An antibody Fv against a C_GCAxxG_C_C family protein

The starting design was an antibody Fv set against a C_GCAxxG_C_C family protein from Thermodesulfobacteriota. Its heavy chain held a target loop and the adjoining helix end, while its light chain lay across neighbouring helices. All structures and binding effects described here were computed, not measured.

Target sequence: MPVRSAVHSYTNERLNCAQSILKAFKERNDISSDEISAARKLGGGKADNGTCGALHSALRLLDDPEKKESVRKSFVEVAGSEQCREIRAQNLISCLQCVEVAARFLDKTDR

Starting design: VH: DVQLQESGPGLVKPSQSLSLTCSVTGYSISSGGLWNWIRQFPGNKLEWMGYISYNGKTKYNPSLKNRVSITRDTSKNQFFLKLNSVTAEDTARYYCTRVEQLKFYWGQGTLVTVSA VL: DIVMTQSQKFMSTSVGDRVSITCKASQNIILLLAWYQQKPGQSPKLLIYSASNRFTGVPDRFTGSGSGTDFTLTINNMKSEDLADYFCQQLLTIPTTFGAGTKLELK

Backbone model:
Amino acid sequence: MPVRSAVHSYTNERLNCAQSILKAFKERNDISSDEISAARKLGGGKADNGTCGALHSALRLLDDPEKKESVRKSFVEVAGSEQCREIRAQNLISCLQCVEVAARFLDKTDR
Amino acid sequence: DVQLQESGPGLVKPSQSLSLTCSVTGYSISSGGLWNWIRQFPGNKLEWMGYISYNGKTKYNPSLKNRVSITRDTSKNQFFLKLNSVTAEDTARYYCTRVEQLKFYWGQGTLVTVSA
Amino acid sequence: DIVMTQSQKFMSTSVGDRVSITCKASQNIILLLAWYQQKPGQSPKLLIYSASNRFTGVPDRFTGSGSGTDFTLTINNMKSEDLADYFCQQLLTIPTTFGAGTKLELK
């Protein structure tokens, strides 16, 4: 259950939101341990243009541009923004909820 | 610790505007959050009316068809509801709320009656 | 808009009963659902957020379950102070929308 695994990793394994998504989809997407380790630097809004790390990893794991845009739109509808700074300031959803939502949208979307 | 209190006239005549104030204590409305108005009709139906965000951006329920505006005064830590052209169908208990991590925190509510 | 349907407007129950209140969403809302209790003259009180998480101070006899479109609030060992209206709310899209409510009454 990738969604449950992502939440577990964020809560219990000291992984950031970007790492938690990559680890949860490791087997589906053939993600290496090195890639998961490298995603440490994406936490705290350090992904491109301050993008939420959970969203960044979710988009990275999709191949189809239309699926990427669909997931981005759905995530922004729930989170209020794709930028970590704005998500935190609005406080509509928490960082953990960002991980859960991103994982759920990714899980229901074919590669 | 964060408290919301509604105030304003309890009686408004048809065709006039309804104006309410939400006074917030324990947290600055410009520091974060989304600050909402929700109303409850006789018969208990609930309707979200809109919000003003910590940075002043607004979103409104399309069902209110531009009759609604939400504004704020950050120096007083207050935000306001204005509803234009009211009718008896706008009679309701009006709540201001704060949403935090998908949890809504409600004020006490104030009854507004629209009657000639 | 996402329509939230609570098919039972009234439910008759007795103290000690297990009570289940249902809510159906017109489209998939994942787990983005809240449950509220409301007593006469009071504001809604949050019971459950994200479909199954109890809010602080809510007794453990209240449980939320379901995902997607079908959600249930269950009250185990119903108590007289649980007689109230119960509402669901979807938080997937704006406008956020509510069910019409279910009133618990004594038999």

Numbering runs sequentially along each chain, not by an antibody scheme. Heavy-chain Gly33, Gln101 and Leu102 made backbone hydrogen bonds along the target's Ala89 to Leu92 stretch. Light-chain Ile30, Leu31 and Leu32 covered target Val78, Arg104 and Phe105.

Step 1 combined heavy-chain p.Gly33Asn with light-chain p.Ile30Val, p.Leu31Ser and p.Ser52Thr. The glycine had bonded to target Ala89 and Gln90, the isoleucine and leucine had shared target Arg104, and the serine had no steady partner. The predicted verdict was a loss. No reliable placement emerged to explain it, and the starting sequence remained the working design.

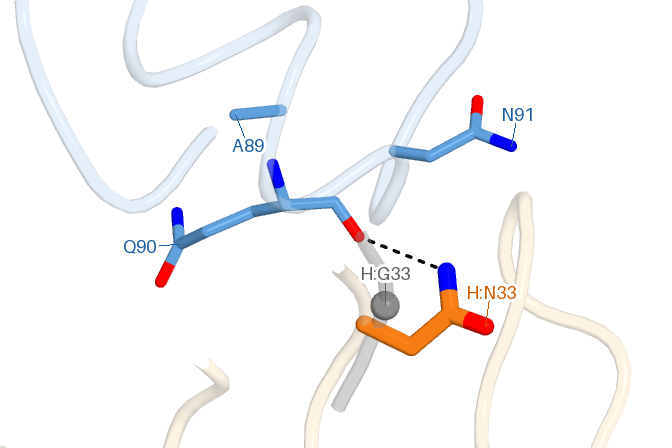
Heavy-chain p.Gly33Asn beside target Ala89, Gln90 and Asn91, with the old side chain gray, the new orange and target residues blue. These views use one predicted model apiece and draw its polar contacts as dashes; the description keeps to bonds found in a majority of the models.

Step 2 tried heavy-chain p.Leu34Phe and p.Gln101Thr with light-chain p.Leu31Ile and p.Leu32Tyr. The heavy-chain pair had held the target around Leu92, and the light-chain pair had touched target Arg104 and Val78. Predicted binding headed sharply downward. The complex was too uncertain to reveal a cause.

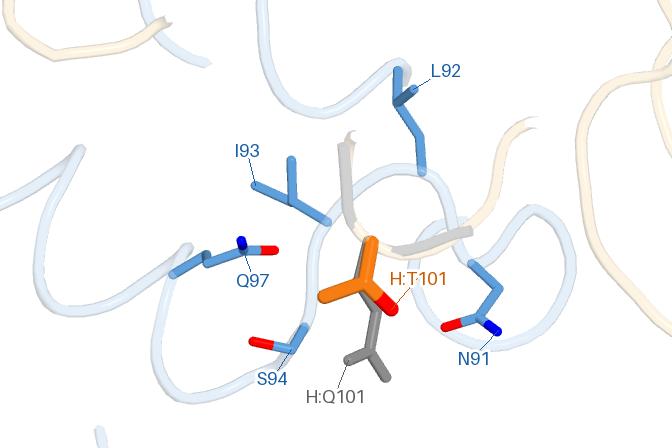
Heavy-chain p.Gln101Thr, overlaid on the earlier pose, near target Asn91 and Ser94.

Step 3 paired heavy-chain p.Ser53Asn with light-chain p.Leu92Ile. The serine had lacked a steady contact, and the leucine had only grazed target Glu77, Val78 and Phe105. Modelled binding improved, and both replacements entered the working design. The asparagine hydrogen-bonded to target Gln90, the isoleucine settled against target Phe105, and light-chain Ile94 gained a backbone bond to target Glu77. Longer polar reach, a better hydrophobic fit or both may have helped.

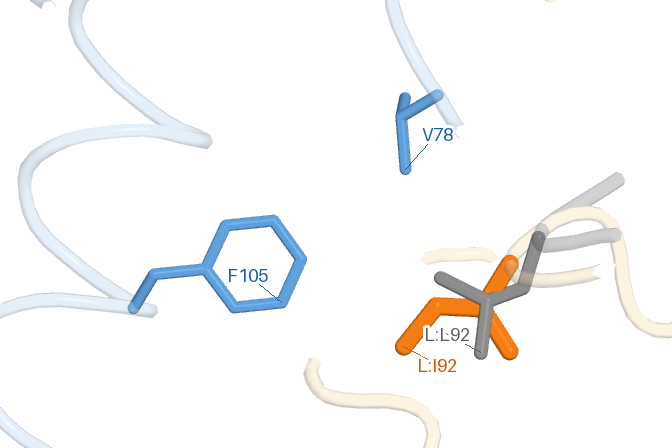
Light-chain p.Leu92Ile beside target Val78 and Phe105.

Step 4 made heavy-chain p.Leu102Thr and light-chain p.Leu31Ser. The first leucine had rested on target Ile93 and Gln97, the second on target Glu100 and Arg104. Computed binding went down steeply. The threonine kept the backbone bond but lost target Gln97, while the serine traded its predecessor's packing for a hydrogen bond to target Glu100. Heavy-chain Gly33 and Gln101 also lost backbone bonds, suggesting a wider loosening.

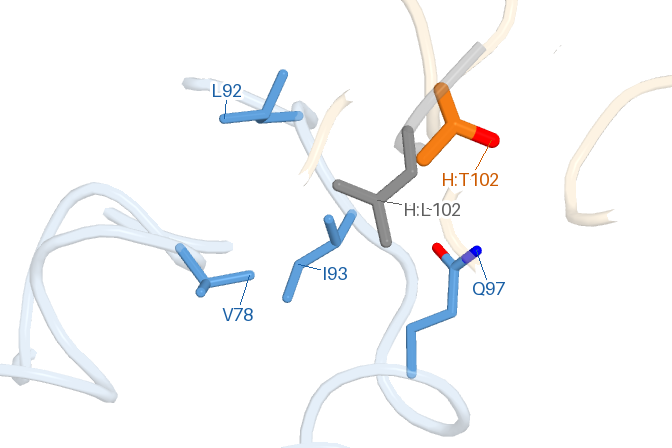
Heavy-chain p.Leu102Thr among target Leu92, Ile93 and Gln97.

Step 5 introduced heavy-chain p.Gly32Met and light-chain p.Leu32Trp. The glycine had brushed target Ala89, and the leucine had leaned on target Val78. The computed verdict was a large loss. The methionine reached target Ala89 and Asn91, and the tryptophan spread over target Val78, Ile93, Gln97 and Val101. Yet backbone bonds to target Gln90 and Gln97 disappeared, so the extra bulk may have displaced more valuable contacts.

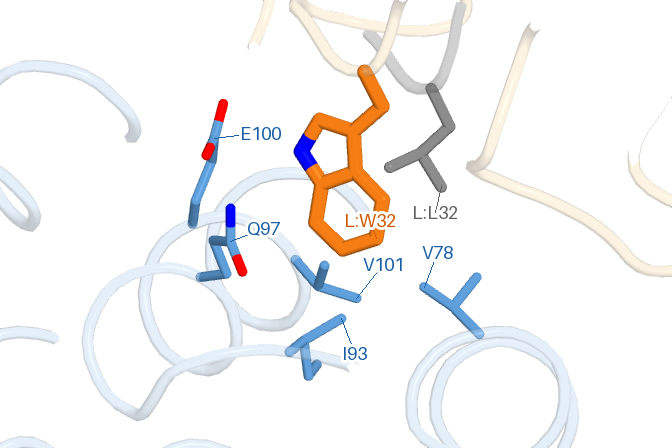
Light-chain p.Leu32Trp among target Val78, Ile93, Gln97 and Val101.

Step 6 tested heavy-chain p.Gln101His and light-chain p.Ile30Asp. The glutamine had bonded to target Asn91, Leu92 and Gln97, and the isoleucine had lain against target Arg104 and Phe105. The predicted direction was steeply downward. No dependable pose resulted, though a carboxylate would plausibly suit that phenylalanine poorly, even with an arginine nearby.

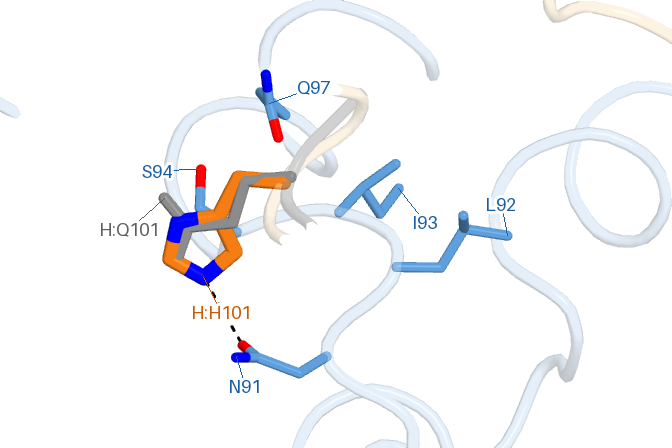
Heavy-chain p.Gln101His near target Asn91, Leu92 and Gln97.

Step 7 brought light-chain p.Leu31Ser and p.Ile94Tyr. The leucine had touched target Glu100 and Arg104, and the isoleucine's backbone had bonded to target Glu77. Predicted binding improved, and both replacements were kept. The serine hydrogen-bonded to and nestled against target Arg104, the tyrosine retained the backbone bond, and heavy-chain Lys59 gained a salt bridge to target Glu77. A small hydroxyl may suit the charged surface, but the same serine featured in steps 1 and 4, so its companions evidently mattered.

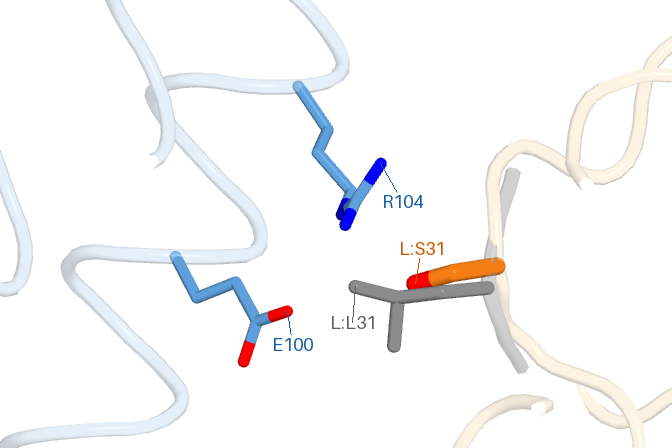
Light-chain p.Leu31Ser beside target Glu100 and Arg104.

Step 8 joined heavy-chain p.Tyr54Asp to light-chain p.Ile30His, p.Ser31Leu and p.Leu32Phe. The tyrosine had covered target Ala89 and Gln90, and the light-chain trio had met target Val78, Arg104, Phe105 and Lys108. Expected binding went far down. The Fv could not be placed with confidence, leaving the cause unresolved.

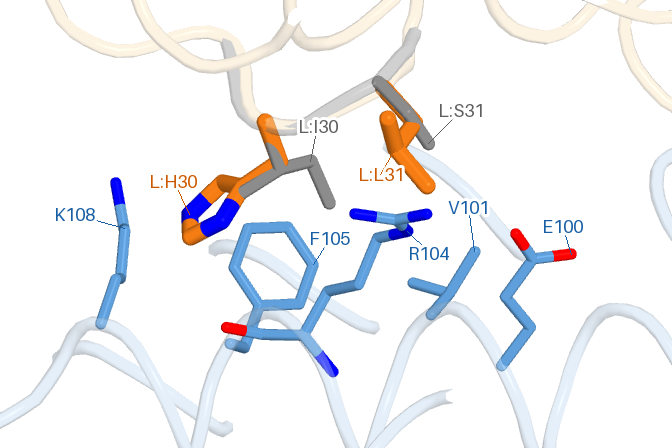
Light-chain p.Ile30His and p.Ser31Leu, overlaid on the earlier pose, near target Arg104, Phe105 and Lys108.

Step 9 combined heavy-chain p.Ser31Ala, p.Asn53Arg and p.Tyr54Phe with light-chain p.Asn28Ile. The heavy-chain residues had bordered target Ala89 and Gln90, only the tyrosine closely, and the light-chain asparagine had touched target Lys108. The modelled verdict was a large loss. The arginine bonded to target Gly80 and Gln90, while the phenylalanine lost target Ala89. These modest shifts did not explain so large a fall.

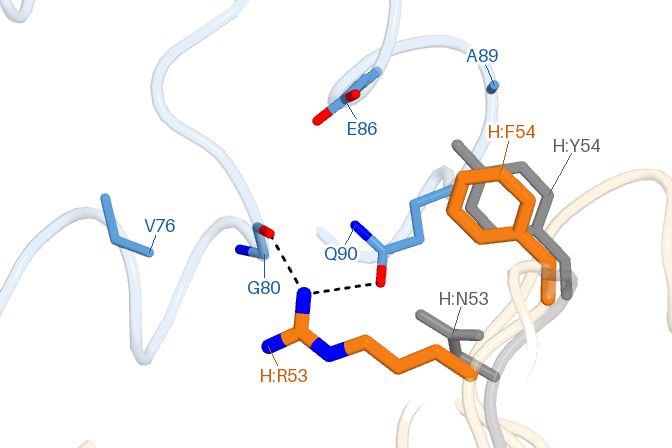
Heavy-chain p.Tyr54Phe and p.Asn53Arg near target Gly80, Ala89 and Gln90.

Step 10 made heavy-chain p.Ser31Gly, p.Tyr54Phe, p.Glu100Pro and p.Leu102Met. The serine and glutamate had only skimmed the target, whereas the tyrosine had rested on its Ala89 and Gln90, and the leucine on its Ile93 and Gln97. Predicted binding moved strongly downward. New contacts were uncertain, but proline restricts the backbone and might have distorted the binder's hydrogen-bonding loop.

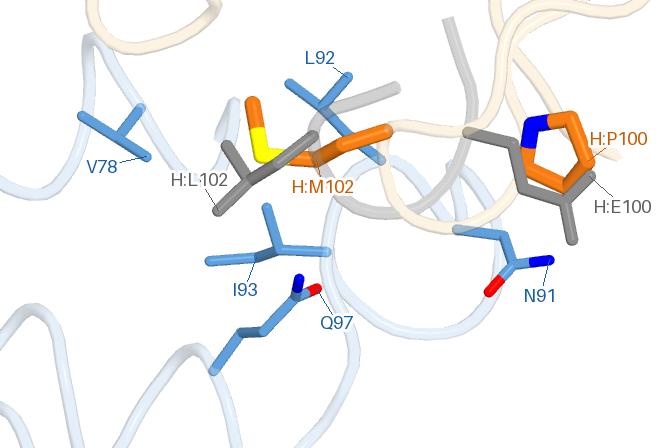
Heavy-chain p.Leu102Met and p.Glu100Pro near target Asn91, Leu92 and Ile93.

Step 11 tried light-chain p.Ile30Leu and p.Tyr94Trp. The isoleucine had spanned target Arg104, Phe105 and Lys108, and the tyrosine's backbone had bonded to target Glu77. Computed binding was reduced. The tryptophan reached target Leu92, but the leucine missed target Lys108 and the salt bridge to target Glu77 vanished. Those losses perhaps outweighed the added packing.

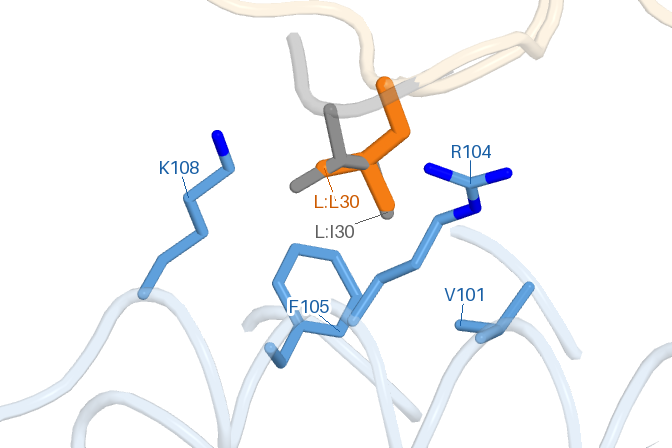
Light-chain p.Ile30Leu beside target Arg104, Phe105 and Lys108.

Step 12 revisited the same residues, and so the same contacts, with light-chain p.Ile30Arg and p.Tyr94Lys. Modelled binding dropped a long way. Without a trustworthy pose, repulsion between the new arginine and target Arg104 and Lys108 remained only a plausible explanation.

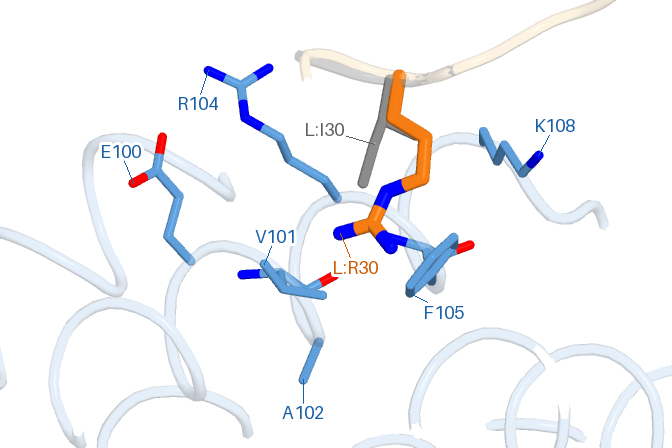
Light-chain p.Ile30Arg, overlaid on the earlier pose, near target Arg104, Phe105 and Lys108.

Step 13 introduced heavy-chain p.Gln101Ser and p.Leu102Ser. Both old residues had bonded to the target loop's backbone, and together had packed against its Asn91, Ile93 and Ser94. The predicted verdict was a large loss. No clear binding mode emerged. Serine can make the same backbone bonds, so the larger side chains probably helped hold them in place.

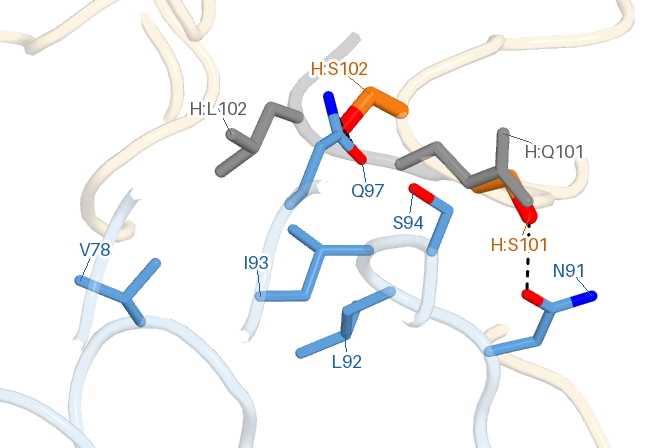
Heavy-chain p.Gln101Ser and p.Leu102Ser along target Asn91 to Ser94.

Step 14 tested heavy-chain p.Ser31Arg, p.Tyr54Leu, p.Lys59Arg and p.Val99Leu. In order, the old residues had grazed target Ala89, covered target Ala89 and Gln90, paired with target Glu77 and pressed on target Leu92. The predicted direction was upward, and all four joined the working design. Heavy-chain Leu54 and Arg59 preserved the packing and salt bridge, while heavy-chain Arg31 and Leu99 made only glancing contact. Light-chain Tyr94 gained packing against target Glu77, but the contacts did not clearly account for the improvement.

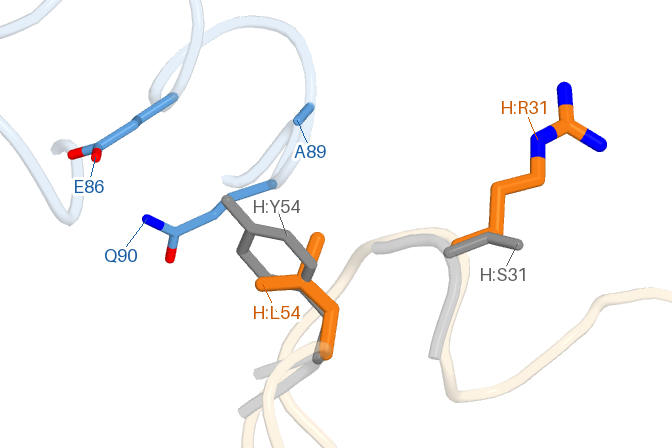
Heavy-chain p.Tyr54Leu and p.Ser31Arg near target Glu86, Ala89 and Gln90.

Step 15 paired heavy-chain p.Gly33Asn and p.Leu54Lys. The glycine had bonded to target Gln90, and the leucine had lain on target Ala89 and Gln90. Expected binding was essentially unchanged, and neither was kept. The asparagine added a bond to the backbone of target Gln90, and the lysine kept the packing while forming a salt bridge with target Glu86. The cost of stripping water from these polar groups may have cancelled their benefit.

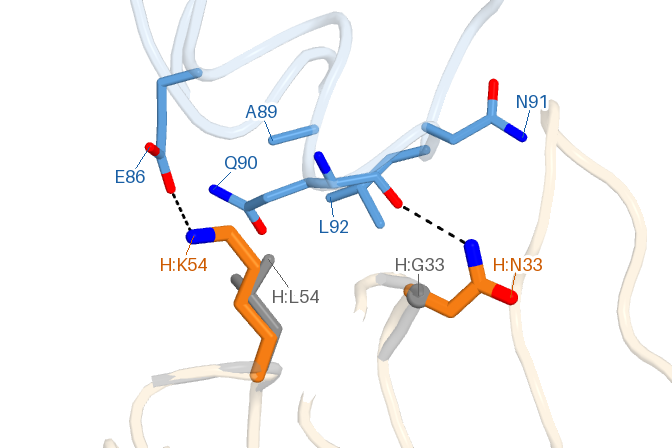
Heavy-chain p.Leu54Lys and p.Gly33Asn near target Glu86, Ala89 and Gln90.

Step 16 made heavy-chain p.Leu99Val and, in the framework, light-chain p.Tyr49Lys. The old residues had lightly touched target Leu92 and Gln97, respectively. Computed binding went down sharply, with no reliable pose. Since earlier working designs had tolerated the valine, the lysine was the likelier cause, perhaps through lost aromatic support for nearby loops.

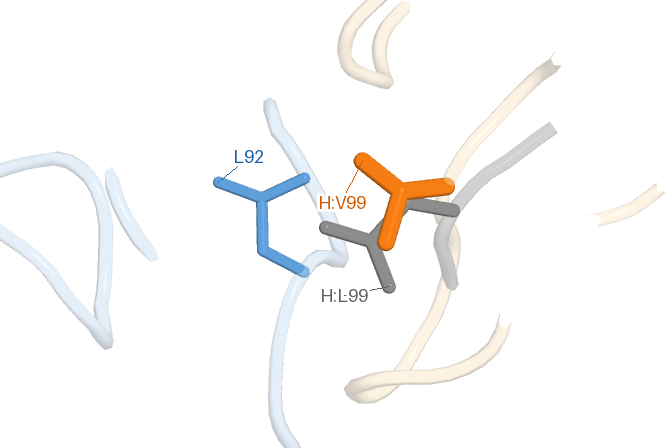
Heavy-chain p.Leu99Val beside target Leu92.

The best design was that of step 14, confidently placed and predicted to bind far better than the start. It carried heavy-chain p.Ser31Arg, p.Ser53Asn, p.Tyr54Leu, p.Lys59Arg and p.Val99Leu, with light-chain p.Leu31Ser, p.Leu92Ile and p.Ile94Tyr.

Final design: VH: DVQLQESGPGLVKPSQSLSLTCSVTGYSISRGGLWNWIRQFPGNKLEWMGYINLNGKTRYNPSLKNRVSITRDTSKNQFFLKLNSVTAEDTARYYCTRLEQLKFYWGQGTLVTVSA VL: DIVMTQSQKFMSTSVGDRVSITCKASQNIISLLAWYQQKPGQSPKLLIYSASNRFTGVPDRFTGSGSGTDFTLTINNMKSEDLADYFCQQLITYPTTFGAGTKLELK

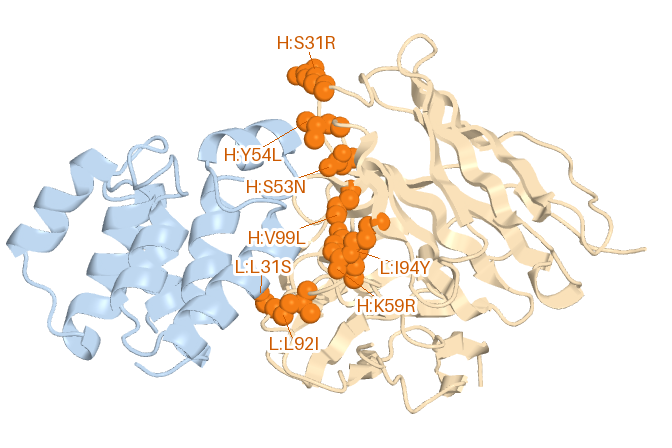
The final complex, with the target pale blue, the binder pale orange and side chains that differ from the start as orange spheres.

Replacements always came in groups, so preferences at single positions are inferences. On the heavy chain, the predictions favored Gln101 and Leu102 for backbone pairing and packing along the target loop, with Gly33 bonding to target Gln90. They also favored an aliphatic stretch at heavy-chain position 54, over target Ala89 and Gln90, and a positive charge at position 59, facing target Glu77. On the light chain, they favored Ile30 and Ile92 against target Phe105, a small polar Ser31 at target Arg104, and a medium-sized hydrophobic Leu32 on target Val78.

The predictions argued against shrinking heavy-chain Gln101 or Leu102, replacing light-chain Ile30, especially with a charged residue, and putting an aromatic ring at light-chain position 32. Extra contacts brought no predicted benefit when they cost the established backbone bonds or salt bridge.